# Editing a minibinder against Cryptosporidium profilin

The target is profilin from Cryptosporidium.

Target sequence: MASAWDNLLKEWLIDTKTVCLAGLCSISSHSIYAACSDEGDPWKELIKEDHEVNVTQVDGVSEAPETVNELSTIISAVSEGSSPKGVWVGGKQYRIISVEKGFEQNNINVIFCTRNQGGCFLVDTGNDNVVICVYDETKNQVAGNCKKNALVFAEYLAAQGY

Starting minibinder sequence: FDLSEEALAKKSPEKLERLYLLQKIAMLAFREAAGLMDPEDEINALLKAAGSKLKVPKKKEDYKAFAKAAIKEMKEVEAQ

Predicted complex (target, then binder):
Amino acid sequence: MASAWDNLLKEWLIDTKTVCLAGLCSISSHSIYAACSDEGDPWKELIKEDHEVNVTQVDGVSEAPETVNELSTIISAVSEGSSPKGVWVGGKQYRIISVEKGFEQNNINVIFCTRNQGGCFLVDTGNDNVVICVYDETKNQVAGNCKKNALVFAEYLAAQGY
Amino acid sequence: FDLSEEALAKKSPEKLERLYLLQKIAMLAFREAAGLMDPEDEINALLKAAGSKLKVPKKKEDYKAFAKAAIKEMKEVEAQ
């Protein structure tokens, strides 16, 4: 049964048809507490089990496997503005292309990430909560509309103290 | 407005209805402030249903303050 948080993600993000996958996470608890998607099981679509990637070592030549926890990459992106292993959402890797800090004087930080034919916005409300919004260009969704809806939702959360 | 299952279970259906209506009003007001829609008729209907005496502002620039007033009313209702 969907939570009240899941219903908010549906009504205000997914139902706009500008966002195909949405989530809420807590930085301090290192946990996702809400998920909604336009198709499939939102929780399975939003976060996958840990996996490994090969990471070039400090010598610039050798590679070694490193574990990727997807939520950790999301939190690193919003907390530090970078994620050396990439940003991973739903088993897909994104690249950070912009970081906006202090949006709307609510300490809202916006991390914009892209991949081929899609992207995501990670929006830190400034109160321990992160809004995750994914758009898919094959569904005629575009970054600008996804960003606007993610920010409207995040601004509401920030105004509530979340 | 605490959306945890425990907090929601402790509230009367009447209080929950008012809180959800005020939440929708605030969300619509943030959408208007962002230029995404003209929600005046929908907000007026929701205000009536919630029993709120707030009035929809005439200028777009006032919608953020209106949204915050709705949130303030939500906090007052929750505390009752």

Every structure and binding outcome described here comes from computational prediction, not from measurement.

## Step 1: F30L

F30L, in binder helix 2, leaves predicted affinity about the same. The phenylalanine lies against target E155, Y156 and A159, whereas leucine sits against W12 and Y156. Elsewhere, binder M74 reaches target Y156 and binder K75 hydrogen-bonds to the target's A159 backbone, while binder K24 loses its salt bridge to target E11. Another hydrophobic side chain seems able to serve here. The starting design remains the parent sequence.

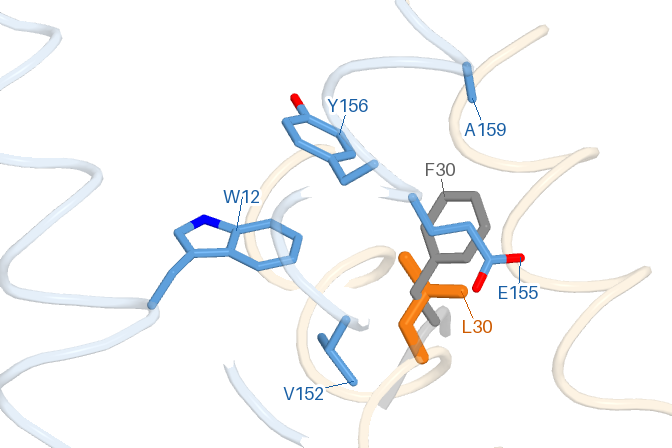
F30L with target W12, V152, E155, Y156 and A159, showing the old side chain in gray, the new one in orange and target residues in blue. Dashes in these pictures mark polar contacts in a single prediction; the text goes by what most predictions agree on, which may be fewer bonds.

## Step 2: I43V

I43V, in binder helix 3, is expected to enhance affinity. Neither isoleucine nor valine keeps up any contact with the target, and binder R31 loses a hydrogen bond to the backbone of target W12. The contacts do not explain the gain, which may come from how the binder's own helices fit together. I43V joins the parent sequence.

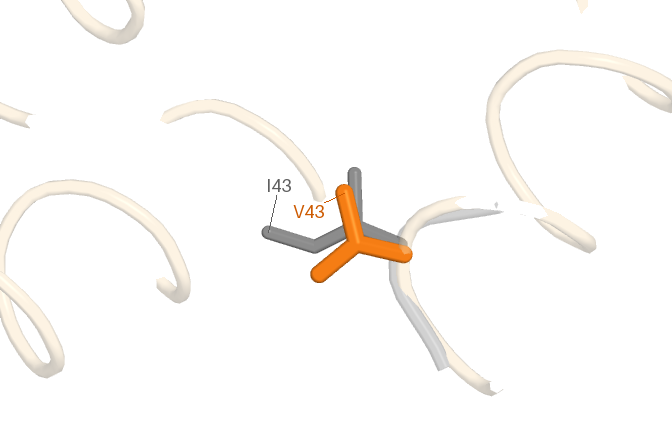
I43V, with no target residue near enough to be shown.

## Step 3: F30Q

F30Q makes a far poorer predicted binder. In the parent sequence, this helix 2 ring covers target E155, Y156 and A159. With glutamine, the binder cannot be placed reliably on the target, so there are no new contacts to compare. A polar amide is probably a poor substitute for a broad nonpolar surface, and the edit is dropped.

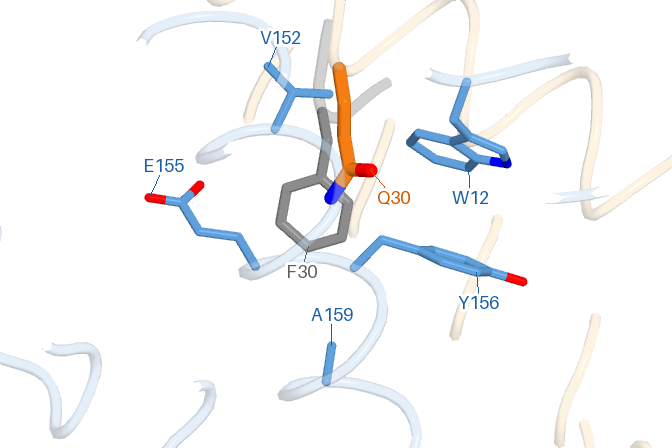
F30Q beside target W12, V152, E155, Y156 and A159.

## Step 4: I71V

With I71V in helix 4, the design is a better predicted binder. Valine touches the same target residues as isoleucine: Y156, A159 and Q160. Around it, binder M27 gains contact with target E11, binder F30 meets target W12, and binder K75 hydrogen-bonds to the target's A159 backbone. Binder Q23, K24 and M27 lose their packing against target Y156, W12 and F153, respectively. One carbon fewer may let the helices settle differently while keeping the patch nonpolar. I71V is carried forward alongside I43V.

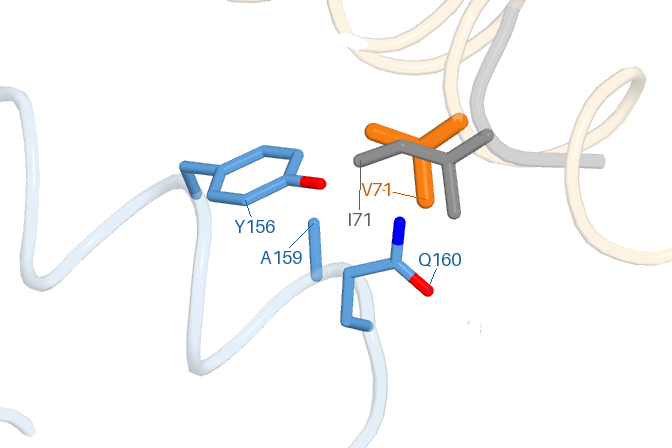
I71V with target Y156, A159 and Q160.

## Step 5: E32R

E32R, in binder helix 2, is expected to enhance affinity greatly. Neither side chain has a lasting contact with the target. Binder Q23 rests against target Y156 again, while binder L3 leaves target L8 and binder F30 leaves target W12. These shifts do not account for so large a gain; the charge reversal might act through the binder's own structure or through longer-range electrostatics. The parent sequence becomes E32R+I43V+I71V.

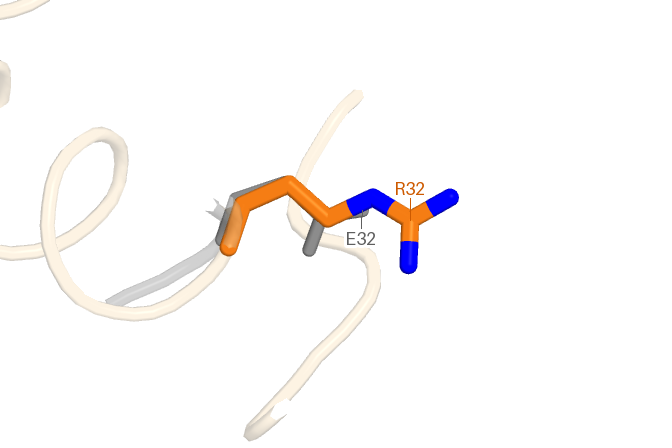
E32R, with no target residue close enough to draw.

## Step 6: A26E

A26E is expected to reduce affinity sharply. The alanine's methyl group, on binder helix 2, sits against target Y156, and the glutamate variant yields no trustworthy model of the complex. A longer, charged side chain plausibly finds neither room nor enough water beside that ring. The parent sequence keeps A26.

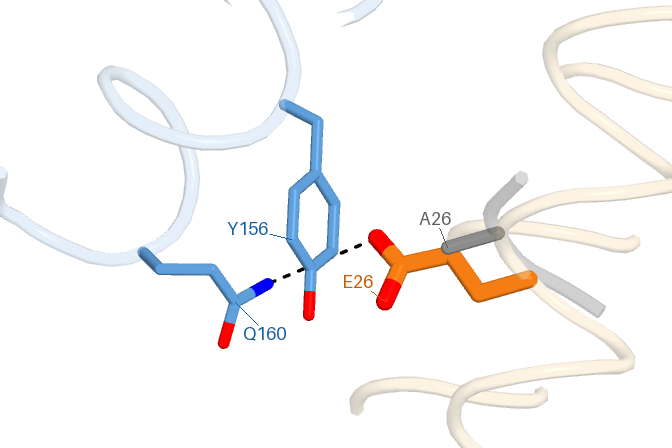
A26E next to target Y156 and Q160.

## Step 7: K75R

Predicted affinity is essentially unchanged by K75R in binder helix 4. Lysine hydrogen-bonds to the backbone of target A159 and leans on target Q160. Arginine, also a positively charged donor, preserves the hydrogen bond but not the Q160 contact. Its larger head group appears to add nothing, and K75 stays.

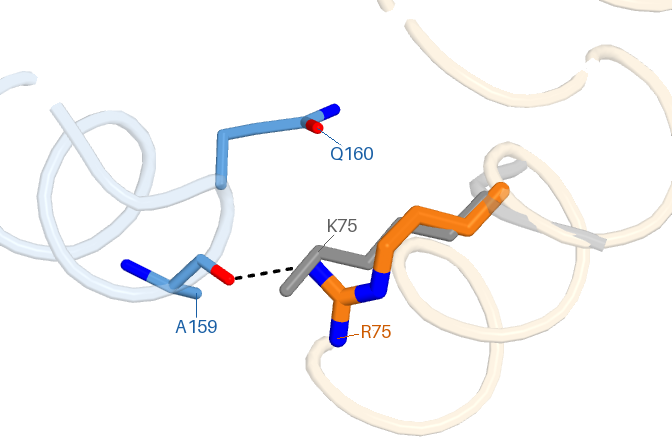
K75R with target A159 and Q160.

## Step 8: K24M

K24M, in helix 2, gives a comparable predicted binder. In the parent sequence the lysine only grazes target E11, and methionine makes no consistent target contact. Binder M27 also loses touch with target E11. The starting design's salt bridge at this position is already absent, so removing the charge probably costs little. The edit is not kept.

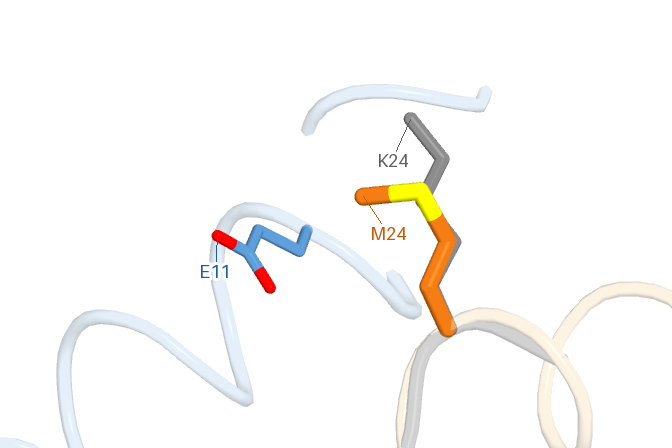
K24M near target E11.

## Step 9: F30Q

F30Q, now made on E32R+I43V+I71V, is again expected to reduce affinity by a wide margin. This time the contacts can be compared: phenylalanine lies against target E155 and Y156, while glutamine retains only Y156. Given that leucine is tolerated in step 1, the likely requirement is hydrophobic bulk, which need not be aromatic. Binder F30 stays.

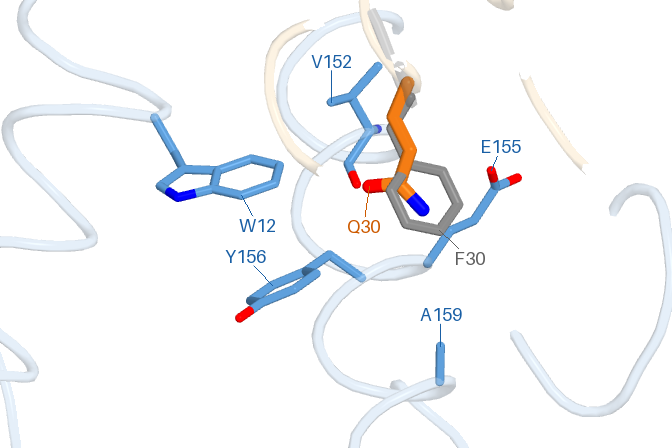
F30Q among target W12, V152, E155, Y156 and A159.

## Step 10: Q23D

A much poorer predicted binder results from Q23D in helix 2. Glutamine nestles against target L8 and Y156 and hydrogen-bonds to the latter. Aspartate keeps both interactions with Y156, but loses L8 and brings a negative charge close to target E11. Binder V71 and M74 also come off target Y156, although binder L3 and F30 gain target L8 and W12, respectively. Charge repulsion and shorter reach are plausible causes, and the edit is discarded.

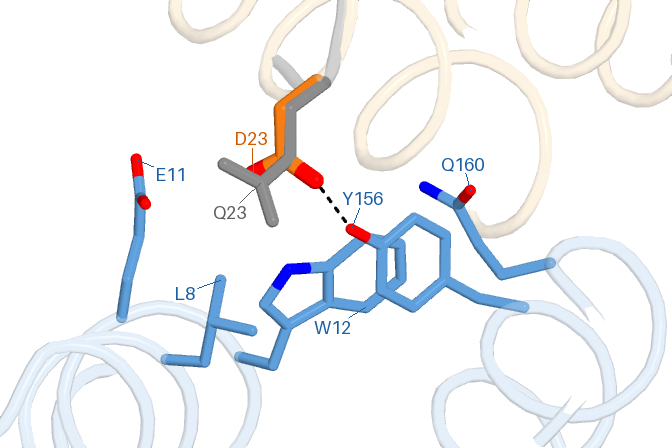
Q23D with target L8, E11, W12, Y156 and Q160.

## Step 11: Q23F

Q23F is expected to reduce affinity severely. The ring spreads over target L8, E11, W12 and Y156 but cannot form glutamine's hydrogen bond to Y156, and binder M74 loses that tyrosine too. Binder Y20 gains a hydrogen bond to target E11, and binder L3 and F30 again reach target L8 and W12, without making up the loss. Together with step 10, this suggests that the position needs a neutral hydrogen-bonding group of about glutamine's size. Binder Q23 is retained.

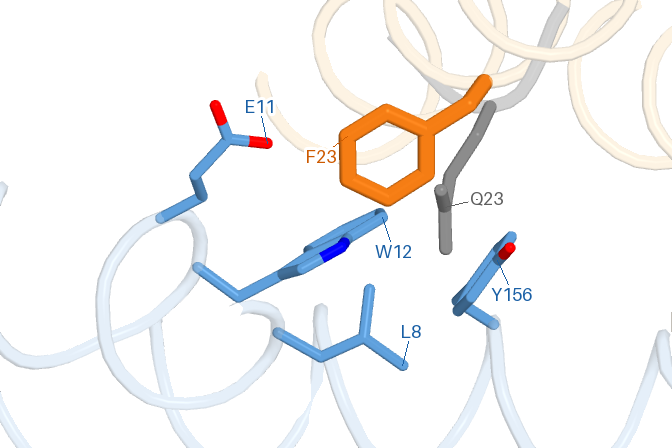
Q23F beside target L8, E11, W12 and Y156.

## Step 12: A26L

The A26L variant is a far poorer predicted binder. Leucine touches target Y156 as alanine does, but binder Q23 no longer lies against that ring, and binder K64 in helix 4 loses its salt bridges to target E104 and E155. New contacts from binder L3 to target L8 and from binder F30 to target W12 do not compensate. Since both charged and nonpolar replacements fare badly, size is the likely shared problem. The parent sequence is unchanged.

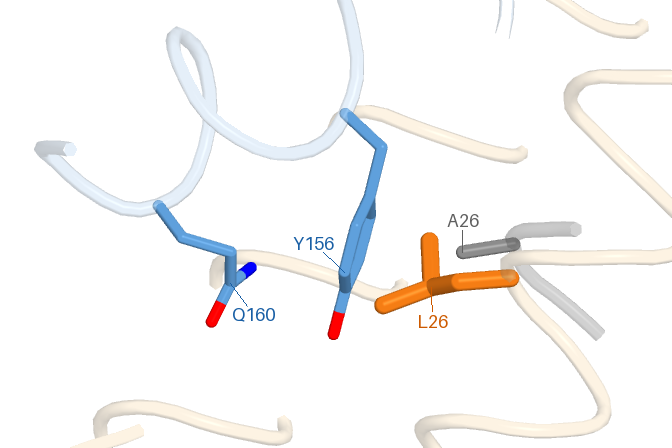
A26L with target Y156 and Q160.

## Step 13: M27V

M27V, in binder helix 2, has little effect on expected affinity. Methionine contacts target E11 and W12, and valine contacts W12 and Y156. Binder K24 and L28 both meet target W12, and K24 regains its salt bridge with target E11. Meanwhile, binder R31 loses the hydrogen bonds it makes in the parent sequence to the target backbone at E11 and W12. Gains and losses may roughly cancel, and M27 stays.

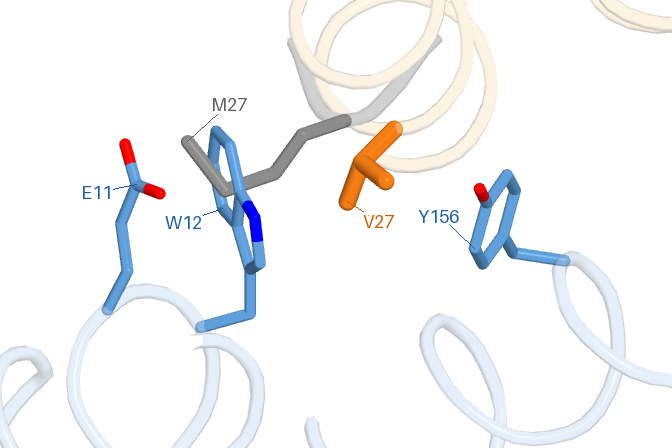
M27V alongside target E11, W12 and Y156.

## Step 14: V71R

A large reduction in affinity is expected from V71R in binder helix 4. Valine fits against target Y156, A159 and Q160, whereas the arginine variant has no dependable bound arrangement. A site that accepts isoleucine and prefers valine probably cannot house a long, charged side chain. The parent sequence keeps V71.

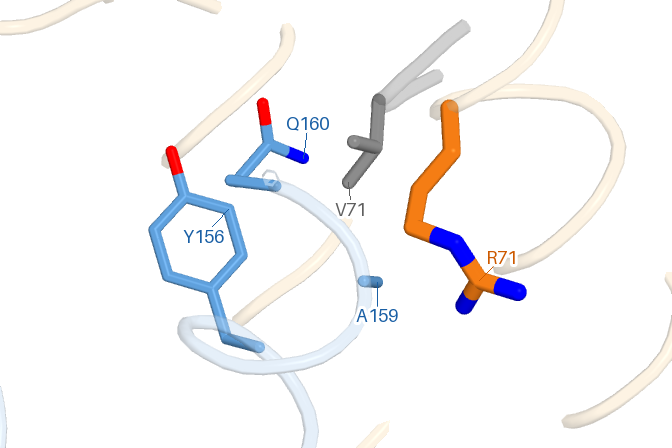
V71R near target Y156, A159 and Q160.

## Step 15: R31K

R31K, in helix 2, makes a poorer predicted binder. Arginine hydrogen-bonds to the target backbone at E11 and W12, while lysine only brushes target E11, W12, T16 and V152. The salt bridge from binder K24 to target E11 returns but does not offset this. With charge preserved, the difference likely lies in arginine's reach and its multiple donors, although steps 2 and 13 show that losing its hydrogen bonds is not always costly. R31 is retained.

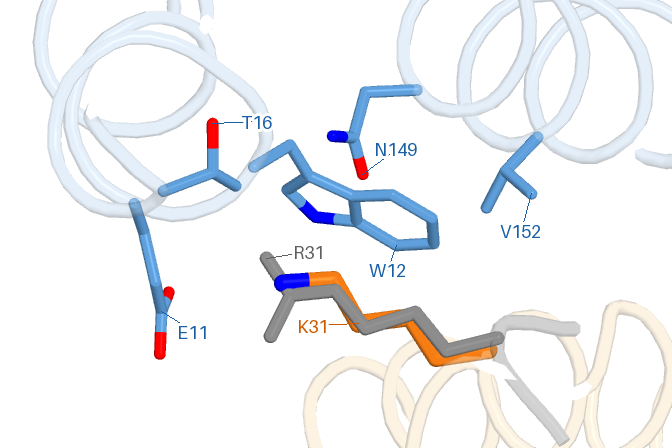
R31K with target E11, W12, T16, N149 and V152.

## Step 16: K75N

K75N leaves the design about as good a predicted binder as the parent sequence. The shorter asparagine gives up lysine's hydrogen bond to the target's A159 backbone and only skims target Q160. Binder Q23 also loses its packing against target Y156. Along with step 7, this suggests that this helix 4 position contributes little. The edit is not carried forward.

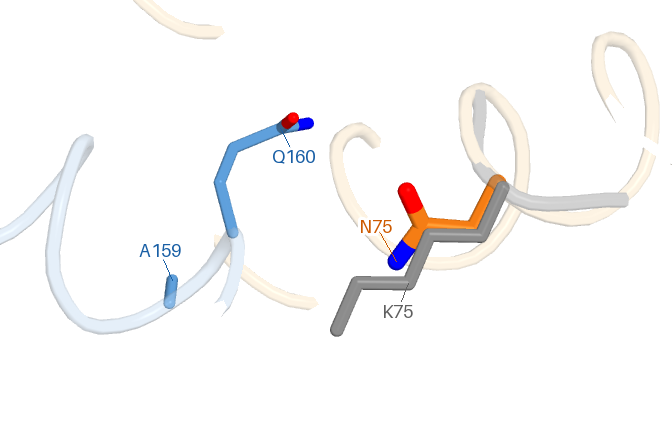
K75N beside target A159 and Q160.

## Step 17: F30Y

F30Y is expected to reduce affinity. Tyrosine rests on target E155 and Y156 just as phenylalanine does, and binder L3 gains contact with target L8, so the contacts do not explain the decline. The added hydroxyl may be costly to shield from water, which would fit the tolerance of leucine and the poor showing of glutamine. Binder F30 stays.

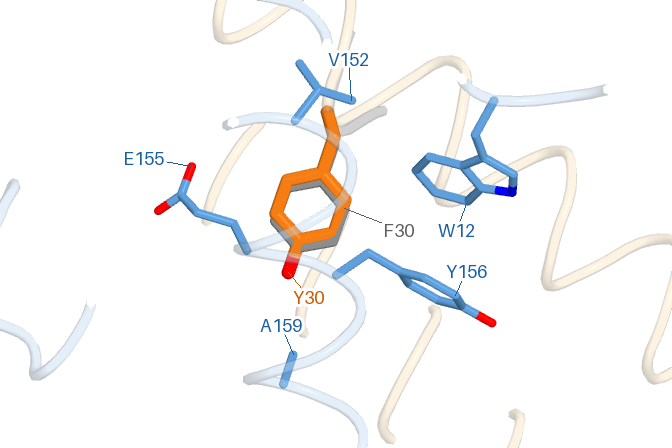
F30Y with target W12, V152, E155, Y156 and A159.

## The final design

The best design is E32R+I43V+I71V, a far better predicted binder than the starting sequence, with a confidently modelled interface. Of its edited residues, only V71 makes steady contact with the target.

Final sequence: FDLSEEALAKKSPEKLERLYLLQKIAMLAFRRAAGLMDPEDEVNALLKAAGSKLKVPKKKEDYKAFAKAAVKEMKEVEAQ

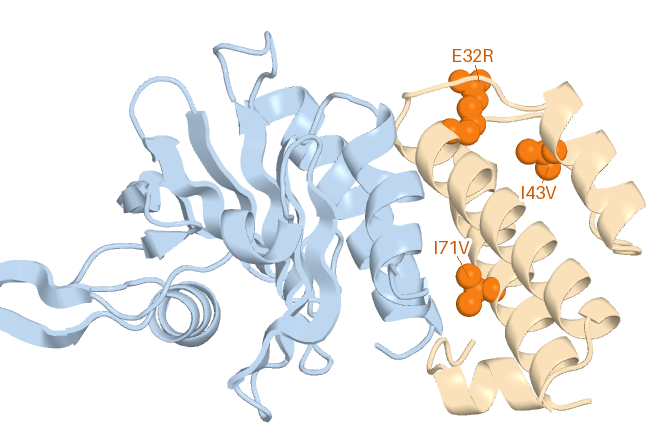
The whole final complex, with the target in pale blue, the binder in pale orange and the side chains changed by E32R+I43V+I71V as orange spheres.

## What this target wants from a binder

The predictions favor a binder that closely surrounds target Y156 using helices 2 and 4. On the binder, that means a neutral, hydrogen-bonding glutamine at 23, a small alanine at 26, a hydrophobic phenylalanine or leucine at 30, and a compact nonpolar residue at 71, with valine ahead of isoleucine. At binder position 31, arginine reaches the target backbone at E11 and W12 and is favored over lysine.

Other modelled contacts complete the interface, though no edit tests them directly. The backbone of binder F1 hydrogen-bonds to target Q160 and Y162, and binder L3 lies against target A4 and W5. Binder L36 meets target K148, binder M74 meets target Y156, and binder K64 pairs with target E104 and E155.

Binder positions 24, 27 and 75 tolerate the replacements tried. Without steady target contact, arginine at 32 and valine at 43 both raise predicted affinity, for reasons that remain unclear.

The predictions disfavor larger side chains at binder position 26, polar groups at 30, a short acid or an aromatic ring at 23, and a long, charged side chain at 71. Around target Y156, they appear to reward matching size and polarity more than simply touching more residues.